Swapping side chains on a minibinder for a glutaredoxin family protein

The target is a glutaredoxin family protein from Virgibacillus.

Target sequence: MNERNVIVYVSDDCSQCDKLLAHLNTLNVNFQTKNVSENHEYMEQLQEKGVFGTPVTFVDDQMVLGLQKNKINRILSAGNQGSTFFSSEYGSY

Starting binder: SMNPWAEAFLREYVRRNPGASEEETLAAFLRELRRRQPEIAPEDFSRGGYDFILREIRRIRAQ

Predicted structure:
């Protein structure tokens, strides 16, 4: 486990959310899913942060709006602590 | 409570458009969301999300 706190806000009937979750599963990171359609409190948490839609990924306190796979990958790589900045410059290959 | 940028937008819109309906005001807010947050899709947001925004619009209009 990478010891990162990854939380993803999603909603029902959301194709971008499905694609985001599939992406995260390919990365083998542990994450929590918060479905705003199932719990209005999750909706309010987002709206208090000024975000009015899904999907939204938080890696620790860093927020990524929408299906931004490359941005998520960069944030996760930077947080590896032991990874070199050179690896981040390569864009993971 | 509503985020400060969102509240500021709604208050300014209502001030400049006193004849606008709740529906027109919501539509304007959703257009602004699309401009600010193009990475997400607010129109399919849960019904609860729209209800909160409408409640805040009503509160602002009552002032």
């Amino acid at each position: 486990m990478n010891e990162r706190n990854v939380i993803v806000y999603v909603s029902d009937d959301c194709s971008q959310c499905d694609k985001l979750l599939a992406h995260l599963n390919t990365l083998n990171v542990n994450f929590q899913t918060k479905n705003v359609s199932e719990n209005h409190e999750y909706m309010e948490q987002l709206q208090e942060k000024g975000v009015f839609g899904t999907p939204v990924t938080f890696v620790d306190d860093q927020m990524v709006l929408g299906l931004q796979k490359n941005k998520i990958n960069r944030i996760l790589s930077a947080g590896n602590q032991g990874s070199t900045f050179f690896s981040s410059e390569y864009g993971s290959y | 409570s509503m985020n400060p940028w969102a509240e500021a937008f709604l208050r300014e819109y209502v001030r400049r458009n006193p004849g606008a309906s709740e529906e027109e005001t919501l539509a304007a807010f959703l257009r602004e969301l699309r401009r600010r947050q193009p990475e997400i899709a607010p129109e399919d947001f849960s019904r609860g999300g729209y209800d909160f925004i409408l409640r805040e619009i009503r509160r602002i209009r009552a002032q």

Nothing here has been tested at the bench: structures and effects on binding are all computed predictions.

1. Q: In a loop of the starting binder, our first reference, Glu39 rests on the target's Leu65, and Ile40 on its Gly53, Thr54 and Leu65. What happens with glutamine in place of Glu39 and threonine in place of Ile40? A: The pair is predicted to be deleterious, and no reliable binding pose emerges. Threonine may be too small and polar to cover this patch, although either swap could be responsible.

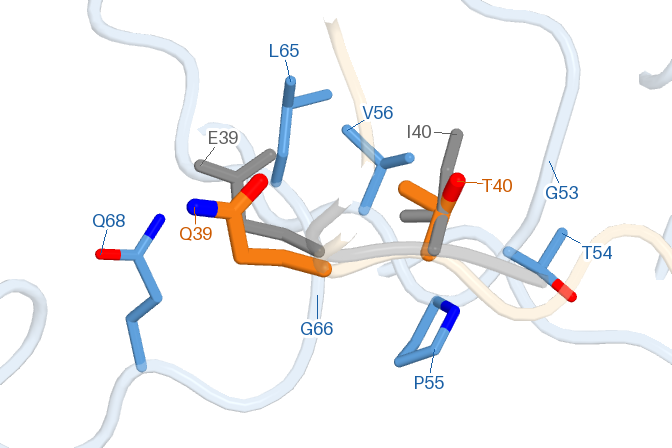
Thr40 and Gln39 near target Gly53, Thr54 and Leu65, with old side chains gray, new ones orange and target residues blue. The close-ups each come from a single predicted structure, whose polar contacts are dashed; the description keeps to bonds found in a majority of the models.

2. Q: What about proline in place of both Asn3 and Gly48? Loop residue Asn3 lies along target Glu48, Lys49 and Gly50, hydrogen-bonding to the Glu48 backbone, while the binder's Gly48, in helix 3, grazes target His40 and Met43. A: The prediction is neutral, so the reference stays. Pro3 touches target Gly50 and Pro48 meets target His40. Binder Trp5 loses its hydrogen bond to target Gly50, and Ala6 leaves target Phe52, but a new bond from the binder's Gly49 backbone to target Gln47 may compensate.

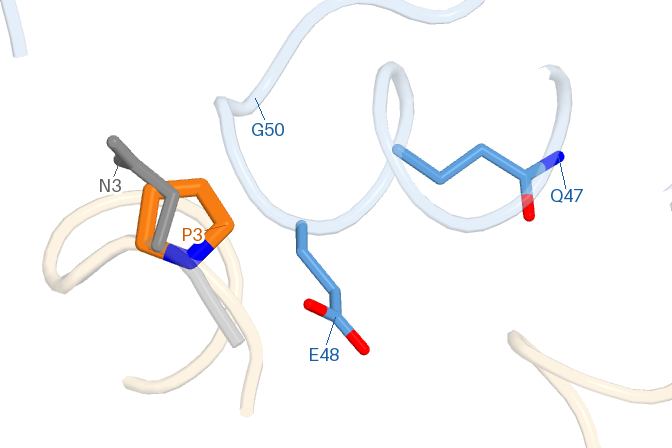
Proline in place of Asn3 near target Gln47, Glu48 and Gly50, with the old binder overlaid on the new pose.

3. Q: Met2, in the binder's opening loop, has no lasting target contact, while Leu33 in helix 2 leans on target Phe52. How do phenylalanine in place of Met2 and isoleucine in place of Leu33 fare? A: This candidate is predicted to be beneficial and becomes the reference. Both new side chains touch target Phe52, and the binder's Gly49 backbone bonds to target Gln47. A fuller hydrophobic enclosure of the target's ring is a plausible reason.

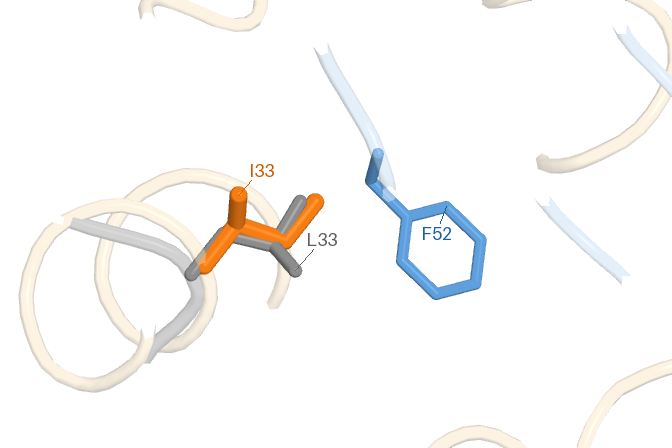
Isoleucine in place of Leu33, beside target Phe52.

4. Q: What follows from leucine in place of Asn3, arginine in place of Trp5 and aspartate in place of Glu39? Asn3 bonds to the target's Glu48 backbone, and Glu39 touches its Leu65. Trp5, in helix 1, covers target Gly50 and Phe52 and bonds to the Gly50 backbone. A: The predicted effect is strongly deleterious. The binder cannot be placed with confidence, perhaps because leucine's side chain offers no hydrogen bond and arginine brings charge into a hydrophobic cluster.

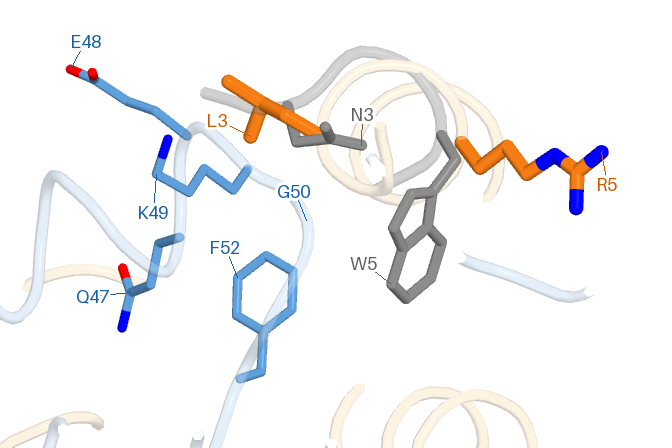
Leu3 and Arg5 overlaid on the reference pose near target Glu48, Gly50 and Phe52.

5. Q: Asn3 meets the target at Glu48 and Gly50, and Ile40 at Gly53, Thr54 and Leu65. What if the binder has threonine in place of Asn3 and lysine in place of Ile40? A: These swaps are predicted to be severely deleterious, leaving no dependable pose. Burying lysine's charge where isoleucine sat is probably costly, though threonine may contribute too.

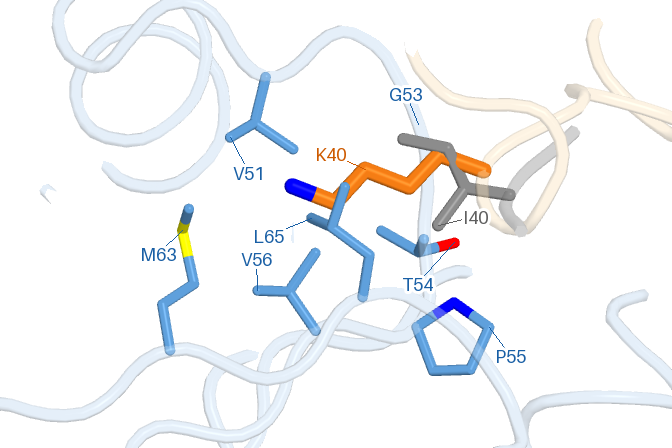
Lysine in place of Ile40, overlaid on the reference pose near target Gly53, Thr54 and Leu65.

6. Q: The binder's loop residue Phe45 reaches target Val36, Met43, Phe52 and Gly53. How does leucine in place of Phe45 do alongside proline in place of Asn3, the partner of the target's Glu48 backbone? A: Together they are predicted to be deleterious. Leu45 no longer reaches Val36, and Pro3 touches target Gly50 and Phe52 without bonding to Glu48. Hydrogen bonds from binder Trp5 to target Gly50 and from binder Gly49 to target Gln47 also vanish. Pro3 was tolerated in candidate 2, so the combined losses may be what matters.

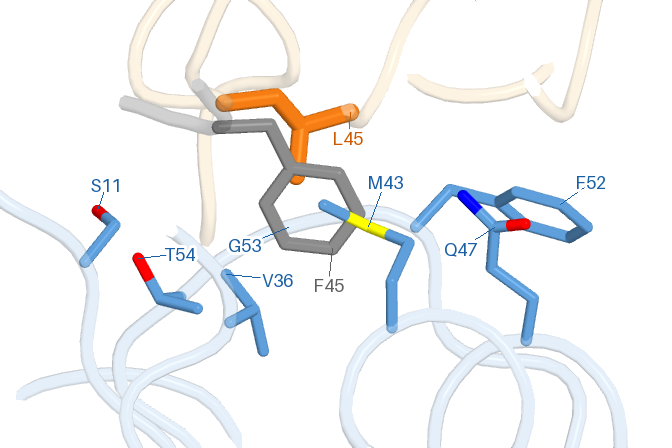
Leucine in place of Phe45, with target Val36, Met43, Phe52 and Gly53.

7. Q: Phe29, in binder helix 2, sits against target Phe52, and Glu39 against target Leu65. What comes of glutamate in place of Phe29 and glutamine in place of Glu39? A: A strongly deleterious effect is predicted, with no trustworthy pose. A carboxylate seems a poor neighbour for the target's ring, but Gln39, also present in candidate 1, cannot be cleared.

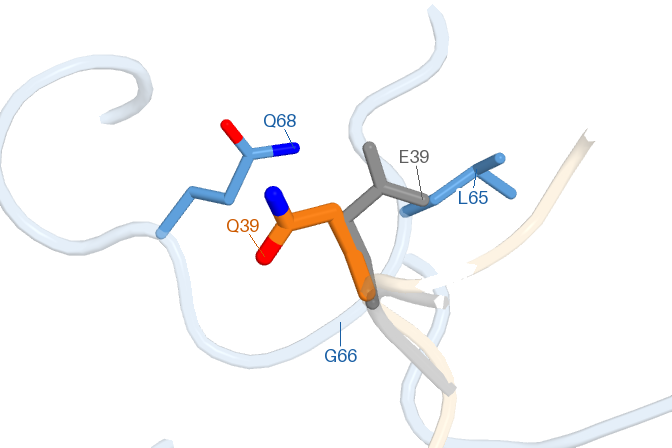
Glutamine in place of Glu39, near target Leu65, Gly66 and Gln68.

8. Q: And glutamate in place of Phe29 with asparagine in place of Ile33, where both old helix 2 residues touch target Phe52? A: This is also predicted to be highly deleterious. The binding pose is uncertain, probably because polar groups replace the greasy wall around that ring, which could also unsettle the binder's own core.

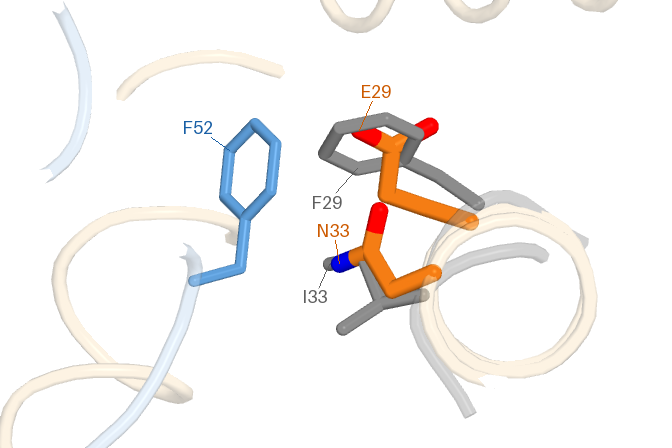
The Asn33 and Glu29 swaps, with target Phe52.

9. Q: Ala6 in helix 1 touches target Phe52, while the binder's own Phe52, in helix 3, lies against target Glu44 and Gln47. What do glutamate in place of Ala6 and glutamine in place of binder Phe52 do? A: They are predicted to be very deleterious, and no convincing complex forms. Alanine's spot beside the target's ring may have no room for a longer, charged side chain, though that swap is not tested alone.

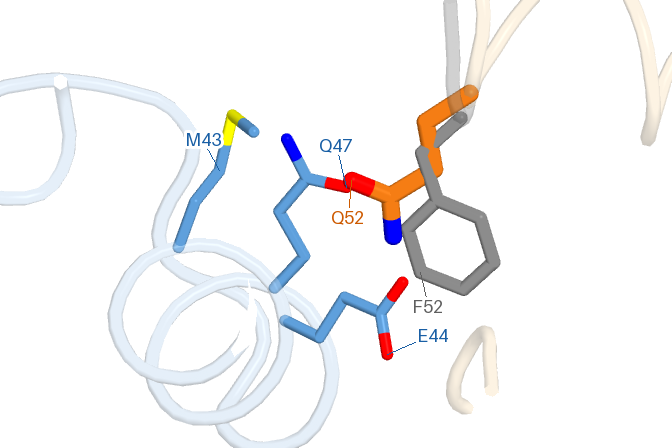
Glutamine in place of binder Phe52, overlaid on the reference pose near target Met43, Glu44 and Gln47.

10. Q: What about arginine in place of Glu43, isoleucine in place of Phe45 and methionine in place of Gly49? Loop residue Glu43 has no regular target partner, Phe45 touches target Val36, Met43, Phe52 and Gly53, and Gly49 in helix 3 bonds through its backbone to target Gln47. A: The trio is predicted to be strongly beneficial and becomes the reference. Met49 nestles against target Met43, Gln47 and Phe52, whereas Ile45 only skims the surface and Arg43 finds no stable contact. The backbones of binder Ser1 and Asn3 gain bonds to target Gln47, although binder Arg55 loses a salt bridge to target Glu44. Methionine plausibly fills space that glycine left empty, perhaps helped by the smaller residue at 45, but the swaps cannot be credited separately.

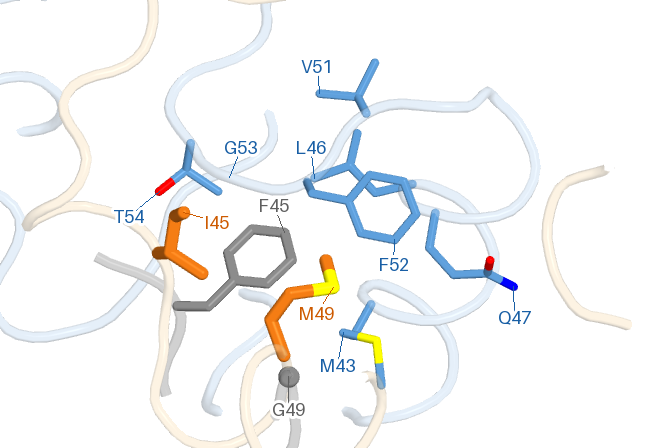
The Met49 and Ile45 swaps, with target Met43, Gln47, Phe52 and Gly53.

11. Q: In the loop before helix 3, Ala41 brushes target Gln16, while Asp44 touches target Cys14 and bonds through its backbone to target Thr54. How do proline in place of Ala41 and asparagine in place of Asp44 fare? A: The prediction is beneficial, and both are carried into the new reference. Pro41 rests on Gln16, and Asn44 hydrogen-bonds to Gln16 and to both the backbone and side chain of Thr54. Proline may stiffen the loop, while asparagine's amide can donate hydrogen bonds that aspartate's carboxylate cannot.

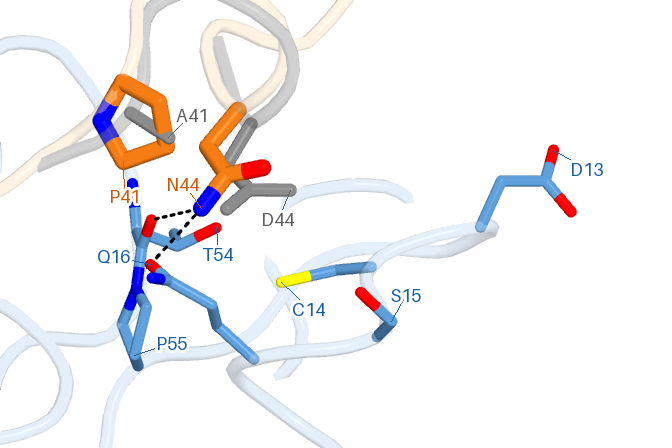
The Asn44 and Pro41 swaps, with target Cys14, Gln16 and Thr54.

12. Q: The Ser1 backbone bonds to target Gln47 and Glu48. Binder Met49 and Phe52 both touch target Met43 and Gln47, with Met49 also reaching target Phe52. What happens with aspartate in place of Ser1, phenylalanine in place of Met49 and isoleucine in place of binder Phe52? A: The set is predicted to be neutral and is not kept. Asp1 retains only the Gln47 bond. Phe49 meets target Met43, Leu46, Phe52 and Gly53, Ile52 meets target His40, Met43, Glu44 and Gln47, and binder Arg55 regains its salt bridge. This face of helix 3 appears to accept different hydrophobic shapes.

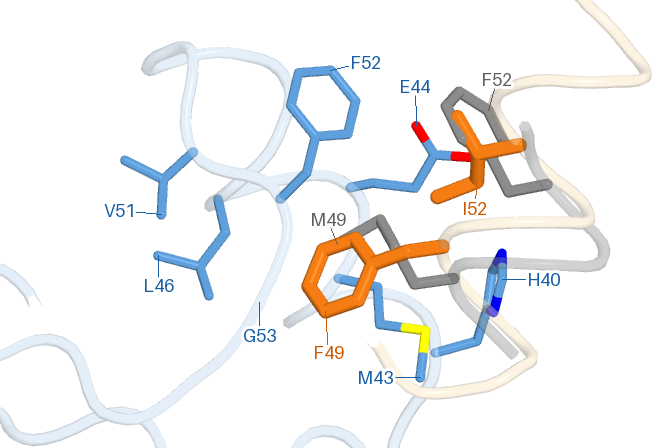
The Phe49 and Ile52 swaps, with target His40, Met43, Leu46 and Phe52.

13. Q: What of histidine in place of Asn3, which bonds to target Gln47 and Glu48, and threonine in place of binder Phe52, which covers target Met43 and Gln47? A: The predicted result is neutral, leaving the reference unchanged. His3 makes a backbone bond to Gln47 and lies along target Glu48 to Gly50, while Thr52 hydrogen-bonds to Gln47. These polar contacts may offset the bonds that binder Ser1 loses.

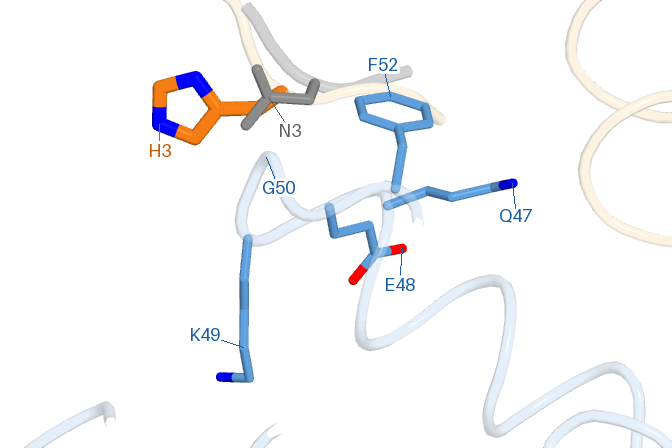
Histidine in place of Asn3, beside target Gln47, Glu48, Lys49 and Gly50.

14. Q: Phe2 touches target Phe52, Glu39 touches target Leu65, and Ile40 spans target Gly53, Thr54 and Leu65. What is the effect of valine in place of Phe2, lysine in place of Glu39 and tyrosine in place of Ile40? A: It is predicted to be sharply deleterious, with no credible pose. A lost aromatic contact, a reversed charge or crowding by tyrosine could each be responsible.

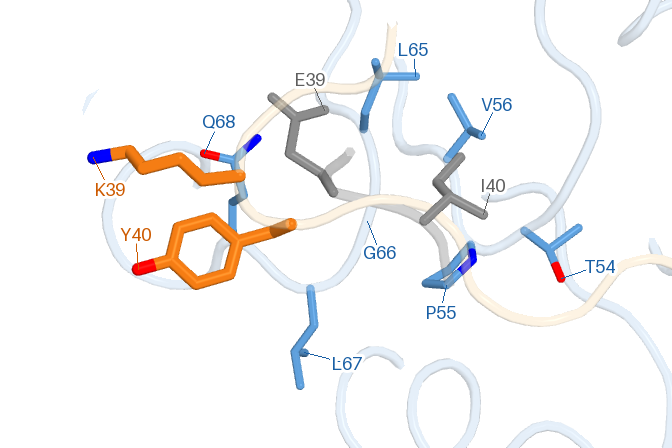
Tyr40 and Lys39 overlaid on the reference pose near target Thr54, Leu65 and Gln68.

15. Q: How does the binder respond to valine in place of both Ile40 and Ile45? The former sits on target Gly53, Thr54 and Leu65, and the latter just grazes target Phe52 and Gly53. A: The trimming is predicted to be deleterious. Both valines keep the same neighbours, so the contacts do not explain the result.

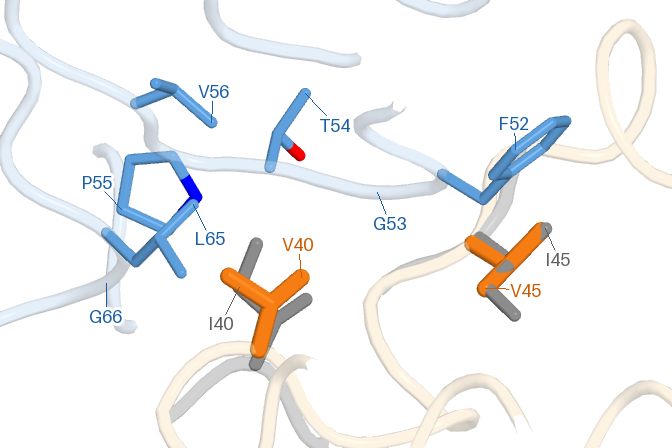
The Val40 and Val45 swaps, with target Phe52, Gly53, Thr54 and Leu65.

16. Q: Pro41 rests on target Gln16, Ile45 skims target Phe52 and Gly53, and binder Phe52 covers target Met43 and Gln47. What about alanine in place of Pro41, tyrosine in place of Ile45 and arginine in place of binder Phe52? A: The candidate is predicted to be strongly deleterious. Tyr45 meets target Phe52, but Ala41 hardly reaches Gln16 and Arg52 keeps only Gln47. Binder Ser1 and Asn3 lose their bonds to Gln47, and Asn44 its backbone-to-backbone bond with target Thr54, suggesting a poorer fit across the interface.

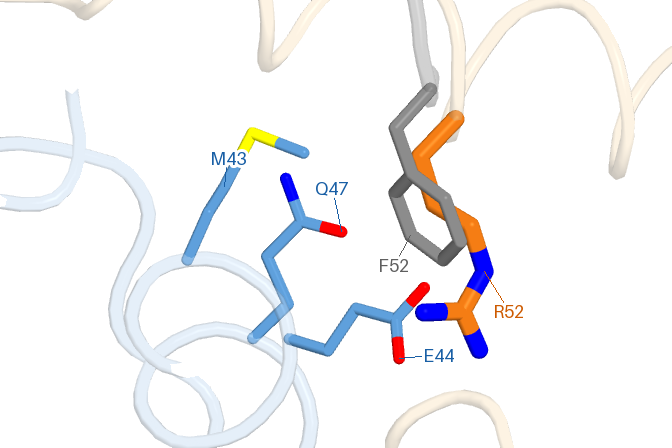
Arginine in place of binder Phe52, near target Met43, Glu44 and Gln47.

The best design overall is candidate 11, which combines its own swaps with those of candidates 3 and 10. It is predicted to be far better than the start, with a confidently modelled interface.

Final binder: SFNPWAEAFLREYVRRNPGASEEETLAAFLREIRRRQPEIPPRNISRGMYDFILREIRRIRAQ

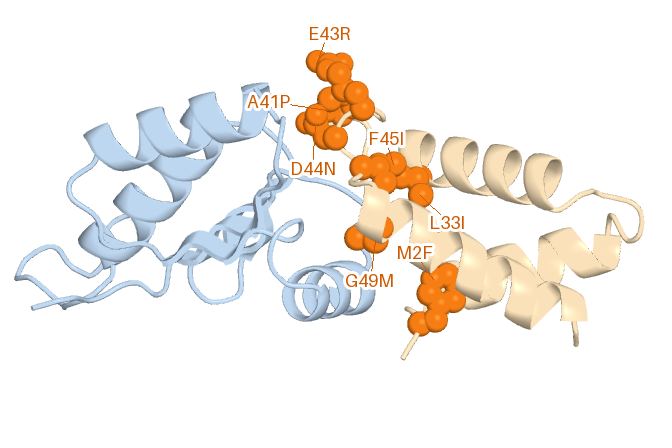
The final complex, with the target pale blue, the binder pale orange and side chains that differ from the start as orange spheres.

So what does this target want? The predictions favor a hydrophobic pocket around target Phe52, built from binder Phe2, Trp5, Ala6, Phe29, Ile33, Met49 and Ile53. A large nonpolar side chain at 49, methionine or phenylalanine, also reaches target Met43. Around the pocket, binder Asn3, Trp5 and Gln37 hydrogen-bond to the target's backbone.

In the loop before helix 3, the predictions favor Glu39 and Ile40 against target Leu65, and Pro41 with Asn44 to engage target Gln16 and Thr54. Binder positions 3 and 52 accept some alternatives, at least in certain combinations.

They argue against charged or polar replacements in the pocket, and every candidate that changes Glu39 or Ile40 fares worse, even with valine at 40. Because the swaps always come in groups, these preferences for individual positions remain inferences.